Student: A phenylalanine on a loop of our target, a HIT family protein from Candidatus Bathyarchaeota, sits ringed by side chains of a 69-residue minibinder.

The target: MAEESCIFCRIAEKKASASIVYEDNVAMAFLDIHPLNEGHTLVIPKRHYAFIYEVPEEEVAHLYKLVKKVALAVKKSVKPGGITIAQQNERAAGQDIFHVHVHVIPRYEGQKLPRFEEVQEVGRARLDEVAKKLKQHI

The starting binder: QSVRERLRRAIRQVRRVLREGIGMRWNYYFFVRAYVRLKKSVKGDPEARRLFRELERLLEELYREIEEQ

Predicted starting complex, target first:
Amino acid sequence: MAEESCIFCRIAEKKASASIVYEDNVAMAFLDIHPLNEGHTLVIPKRHYAFIYEVPEEEVAHLYKLVKKVALAVKKSVKPGGITIAQQNERAAGQDIFHVHVHVIPRYEGQKLPRFEEVQEVGRARLDEVAKKLKQHI
Amino acid sequence: QSVRERLRRAIRQVRRVLREGIGMRWNYYFFVRAYVRLKKSVKGDPEARRLFRELERLLEELYREIEEQ
Repeated sequence: MAEESCIFCRIAEKKASASIVYEDNVAMAFLDIHPLNEGHTLVIPKRHYAFIYEVPEEEVAHLYKLVKKVALAVKKSVKPGGITIAQQNERAAGQDIFHVHVHVIPRYEGQKLPRFEEVQEVGRARLDEVAKKLKQHI
Repeated sequence: QSVRERLRRAIRQVRRVLREGIGMRWNYYFFVRAYVRLKKSVKGDPEARRLFRELERLLEELYREIEEQ
């Protein structure tokens, strides 16, 4: 089920661009355009579910198998010290786009937090290069 | 939802995290993402610009609190 105003639905329907890392019939993974670190990937169901509570259990299981696959690809591609996996539900928990998405974020020991003024959107060409690296290990 | 309302909500959320002191580092990541989106939306509206500067002050305070841990 698609929502016309949902950016993730539009990406799933190929009506908006994304640097896709993996895709199957029910889920996809693509790079975040405001990455916390290079390789920061989002994993989403293609169907529009606002919150995890709405996702059928078998689809949750499928989604998390992809999350694991993506985490392994990120480890191999950018060699982080660790991986943060996070998913937020509802505004109080910090959810900003109401389509289930799981963050897979490479982290580095001792890395200083970026100053908020320094964070920028990453261009499509760079994201496509990173996606190519991740695809090699997925 | 208007830019002003989005800014006021962001401000309330940062203030809550500063007050509670729980999850500061994790929430900072997501506040920064909201900040980047809001920065693009703030133009020609003095009240929105004022709210945006308040958000910046709060993010600076949160950053310093995290770095002091």

How should I read the results?

Tutor: Every structure and outcome here is a model's prediction, and none is an experimental measurement.

Student: The first round changes the binder by Y29L. What happens?

Tutor: Predicted affinity is higher. On helix 2, tyrosine lies against target L36, R107 and L113; leucine keeps both leucine contacts and trades R107 for P114. A compact nonpolar side chain probably suits this greasy patch. This becomes the running best.

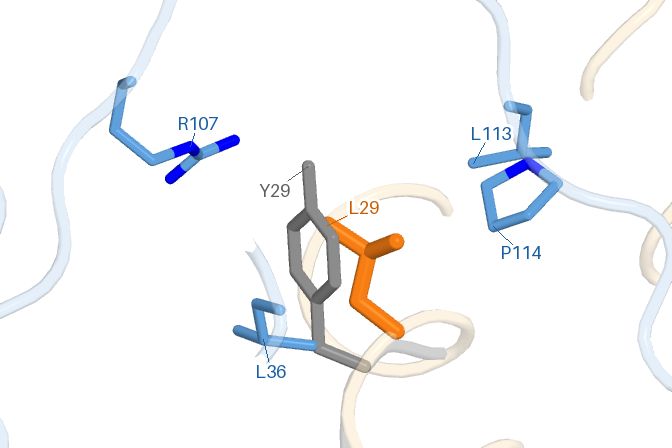
Y29L, with the old side chain gray, the new one orange, and target L36, R107, L113 and P114 blue. These views use one predicted model apiece and draw its polar contacts as dashes; the text goes by what most predictions agree on, which may be fewer bonds.

Student: What about W26M+V32A?

Tutor: The pair is predicted to bind better, and both carry forward. These helix 2 side chains shrink: position 26 keeps target T84 but leaves A86 and I105, while position 32 keeps target F116 but leaves V119. Binder Y28 now rests against F116. Less bulk may let the helix settle, though neither change can be credited separately.

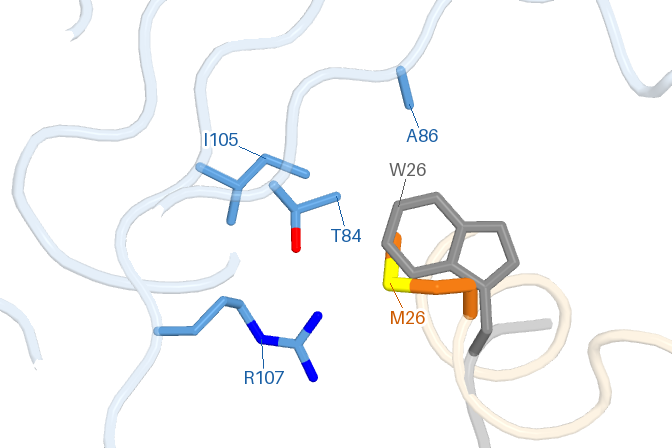
W26M beside target T84, A86, I105 and R107.

Student: And R9W?

Tutor: Predicted affinity is about the same, so the running best stands. On helix 1, tryptophan removes a positive charge near target R91 and touches both R91 and G94. Elsewhere, binder R25 gains a hydrogen bond to the target backbone and Q13 loses one, so the effects may cancel.

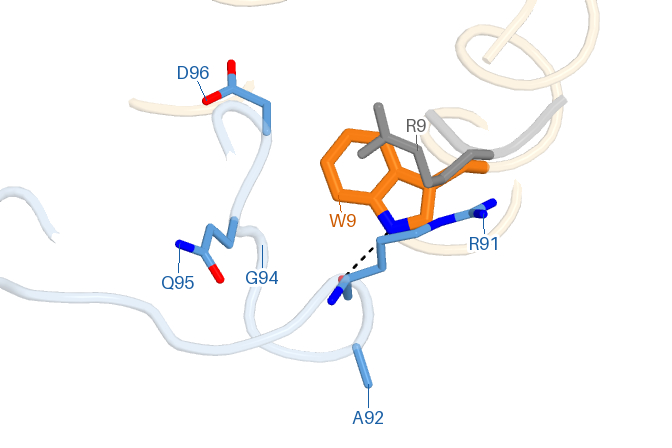
R9W near target R91, G94, Q95 and D96.

Student: What does E67D do?

Tutor: It is inferior by the score and is dropped. This helix 3 glutamate only grazes target L113, and the shorter aspartate grazes K112. Such faint contacts don't explain the loss.

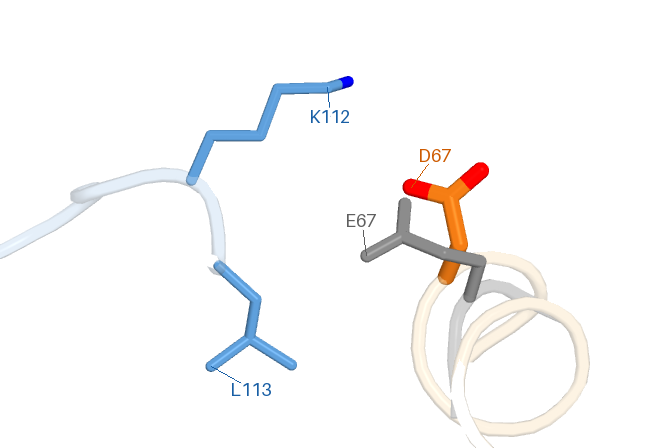
E67D with target K112 and L113.

Student: How does V36A fare?

Tutor: The predicted effect is positive, and it joins the running best. Valine on helix 2 presses against target H34 and V119, which alanine merely brushes. Binder A32 now reaches V119, while binder Q1 loses its hydrogen bond to target R91. Perhaps a smaller side chain lets the helix sit closer.

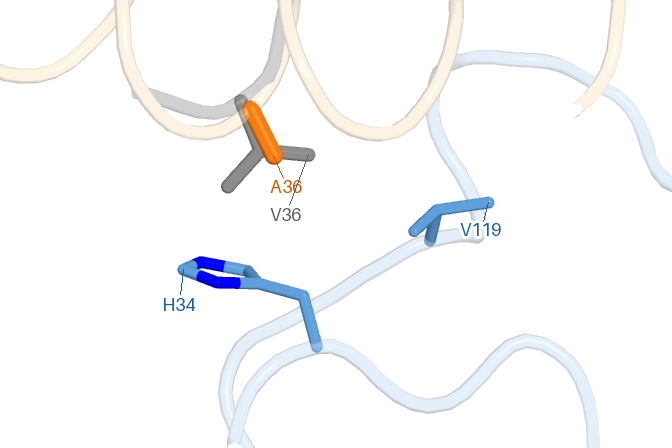
V36A beside target H34 and V119.

Student: What comes of Y28R+E60D?

Tutor: It is predicted to bind far worse and is discarded. In the running best, binder Y28 lies against target L113 and F116 and hydrogen-bonds to the backbone of P114 and F116; binder E60 forms a salt bridge with target R115. The variant cannot be placed reliably. Losing tyrosine's ring and hydroxyl is a plausible cause, but the shorter acid may contribute.

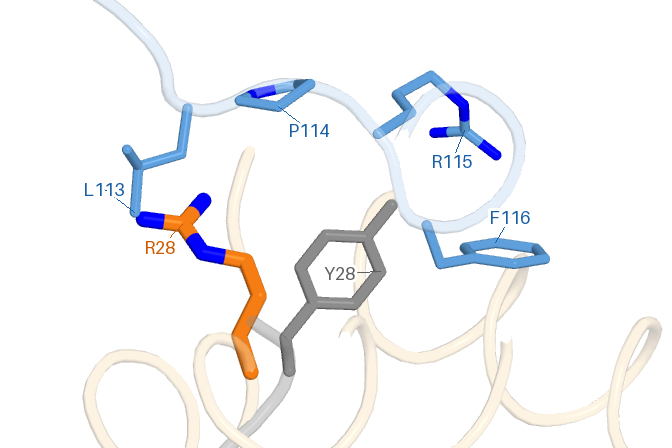
Y28R with target L113, P114, R115 and F116.

Student: And R33K?

Tutor: It is level by the score, so arginine stays. Either residue on helix 2 forms a salt bridge with target D32, hydrogen-bonds to the H34 backbone and touches L36 and H40. A long, positive side chain seems sufficient.

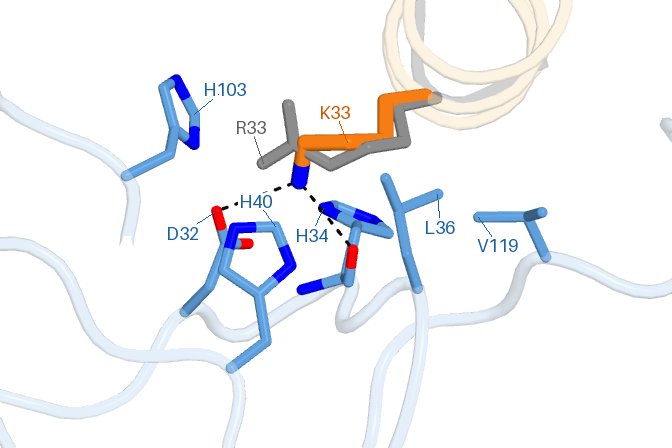
R33K among target D32, H34, L36 and H40.

Student: What about Q13D?

Tutor: The predicted effect is neutral, and it isn't kept. Glutamine on helix 1 hydrogen-bonds to the backbone of target R91, whereas aspartate finds no lasting partner. That bond appears dispensable.

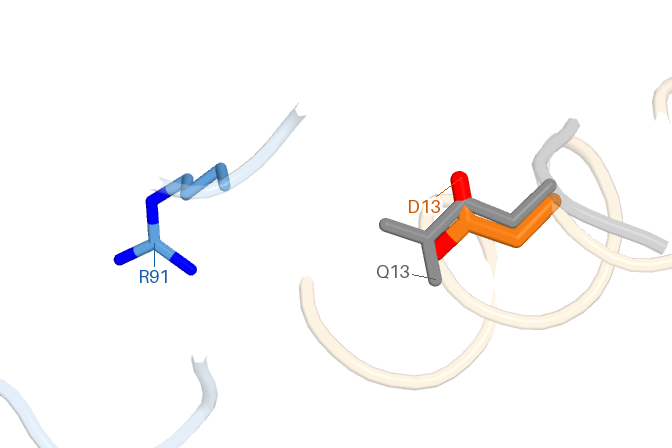
Q13D near target R91.

Student: How does K40A turn out?

Tutor: Predicted affinity hardly moves, and the running best stands. Alanine removes a salt bridge from helix 2 to target E121. Water may compete for these charges, leaving the pair worth little.

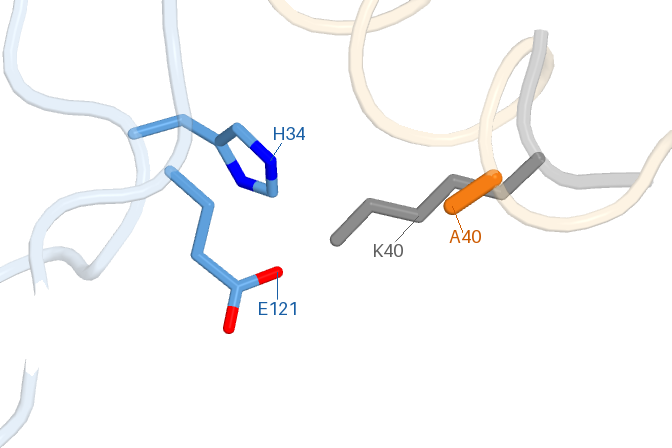
K40A with target H34 and E121.

Student: And the round with I22V+R33K+A34T?

Tutor: It is predicted to bind about as well, and none is adopted. Binder loop position 22 has no consistent target contact either way, lysine preserves arginine's partners, and threonine only skims target D96.

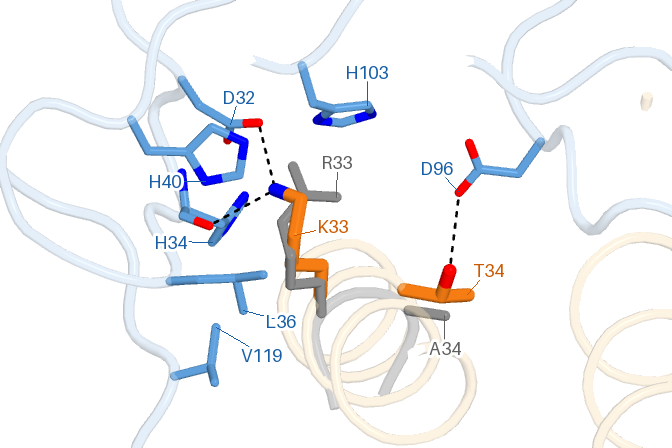
R33K+A34T near target D32, H34, L36, H40 and D96.

Student: What does Y28L+R33K give?

Tutor: Predicted affinity is far lower, so it is set aside. No dependable bound arrangement emerges. Since R33K alone is neutral, suspicion falls on Y28L. Leucine is hydrophobic, but its side chain cannot reproduce tyrosine's hydrogen bonds to the target backbone at P114 and F116.

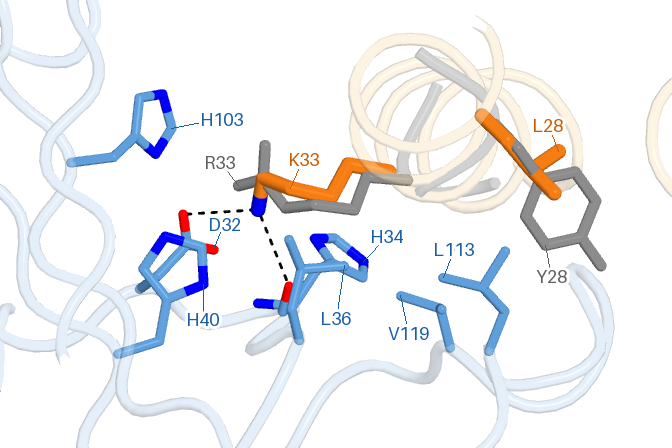
Y28L+R33K with target D32, H34, L36, H40 and L113.

Student: And R25I+Y63L+E67I?

Tutor: That design is far inferior by the score and is dropped. Beforehand, Y63 on helix 3 leans on target L113 and R115, while binder R25 and E67 scarcely reach L113. Afterwards, the binder's position is uncertain. The lost aromatic ring may matter most, but this round cannot separate the changes.

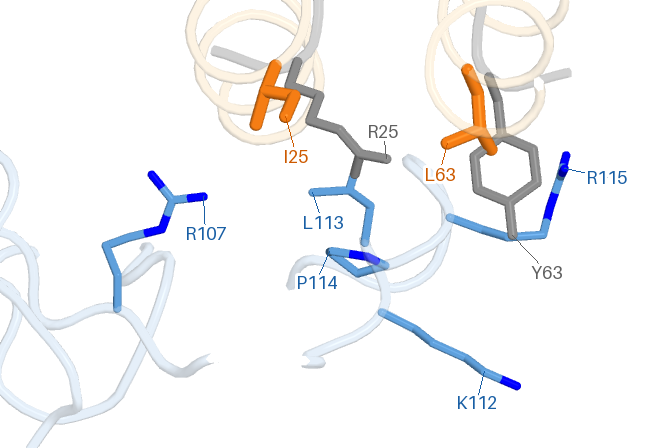
R25I+Y63L near target R107, K112, L113, P114 and R115.

Student: What happens with K40G?

Tutor: The predicted effect is negligible, so lysine remains. As with alanine, the salt bridge to target E121 goes; binder A36 also settles against target H34 and V119. The bridge again looks optional.

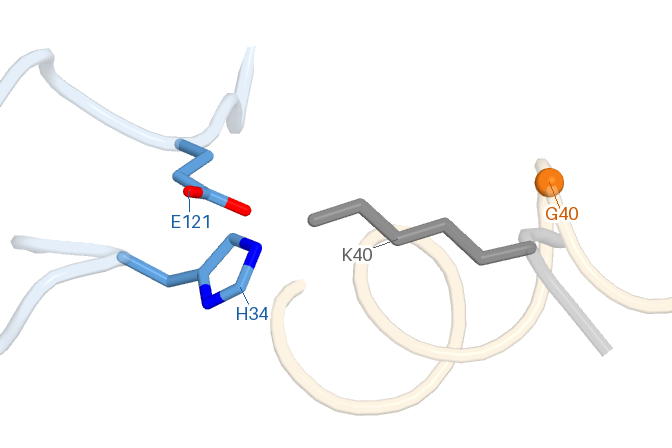
K40G beside target H34 and E121.

Student: How about R9W+R33K+Y35R?

Tutor: It is superior by the score and becomes the running best. Replacing the arginine beside target R91, tryptophan spreads across R91, G94, Q95 and D96 and hydrogen-bonds to the R91 backbone. Binder K33 keeps the old partners, and R35 touches target F116 as tyrosine does. Binder R6 gains a salt bridge with target D96, though it also nears the positive R91.

R9W and R33K are each neutral alone, the former on an earlier design, and Y35R is never isolated. The gain could come from Y35R or from the combination.

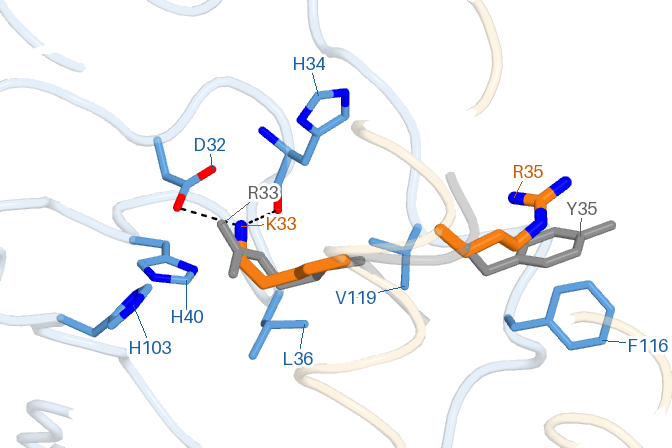
R33K+Y35R among target D32, H34, L36, H40 and F116.

Student: And F30M?

Tutor: Predicted affinity is essentially unchanged, so phenylalanine stays. Its ring reaches from helix 2 to target A86, H103 and I105, whereas methionine meets only H103. This strand surface apparently tolerates lighter coverage.

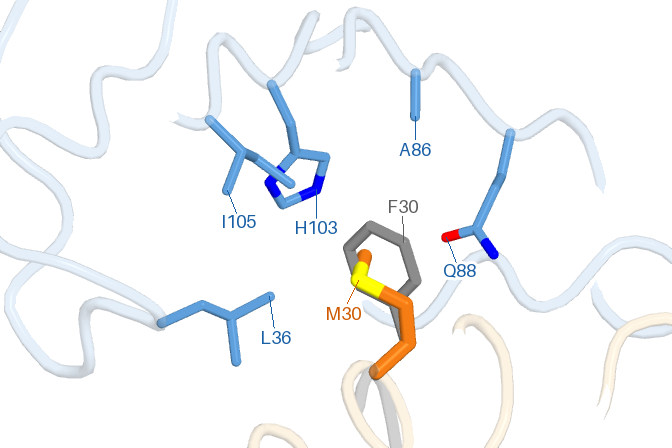
F30M facing target A86, H103 and I105.

Student: What about N27M+F30M?

Tutor: The predicted effect is negative, and neither is kept. Binder M30 again retains only target H103. Binder N27 has no regular target partner, and its replacement just brushes target Q88 and G94. With F30M neutral alone, N27M or the pairing seems responsible, but the contacts don't show why.

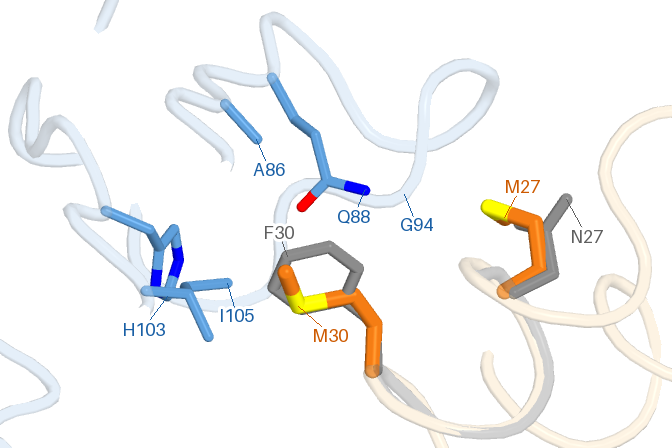
N27M+F30M near target A86, Q88, G94, H103 and I105.

Student: Which design is best overall?

Tutor: The one carrying R9W+W26M+Y29L+V32A+R33K+Y35R+V36A. It is predicted to bind far better than the start, with a confidently modelled interface.

Its sequence: QSVRERLRWAIRQVRRVLREGIGMRMNYLFFAKARARLKKSVKGDPEARRLFRELERLLEELYREIEEQ

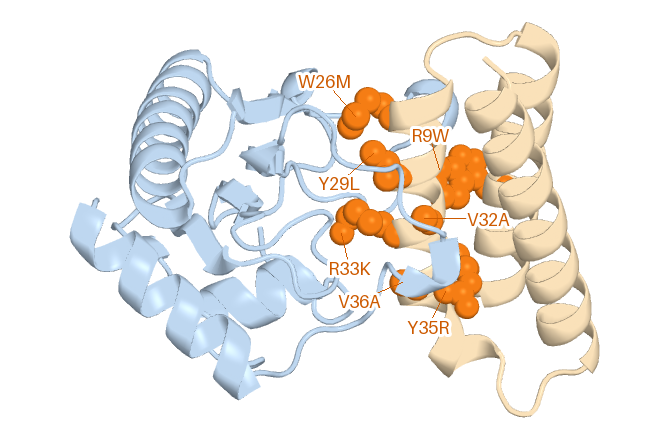
The whole final complex, with the target pale blue, the binder pale orange and side chains that differ from the start as orange spheres.

Student: So what does this target want from a binder?

Tutor: The predictions favor a binder that grips the target loop from L113 to F116. Binder tyrosine 28 supplies packing and backbone hydrogen bonds, tyrosine 63 lies over target L113 and R115, and leucine 29 suits the nonpolar patch beside target L36.

They also favor modest bulk along helix 2: alanine at 36, and methionine at 26 together with alanine at 32. Position 33 takes lysine or arginine opposite target D32, and position 30 takes phenylalanine or methionine. Tryptophan 9 and arginine 35 are favored as part of a combination with lysine 33, while the polar contacts of binder Q13 and K40 seem optional.

Avoid replacing binder Y28 or Y63: every design that does so is predicted to bind far worse, although each carries other changes too. The predictions also disfavor E67D and N27M+F30M.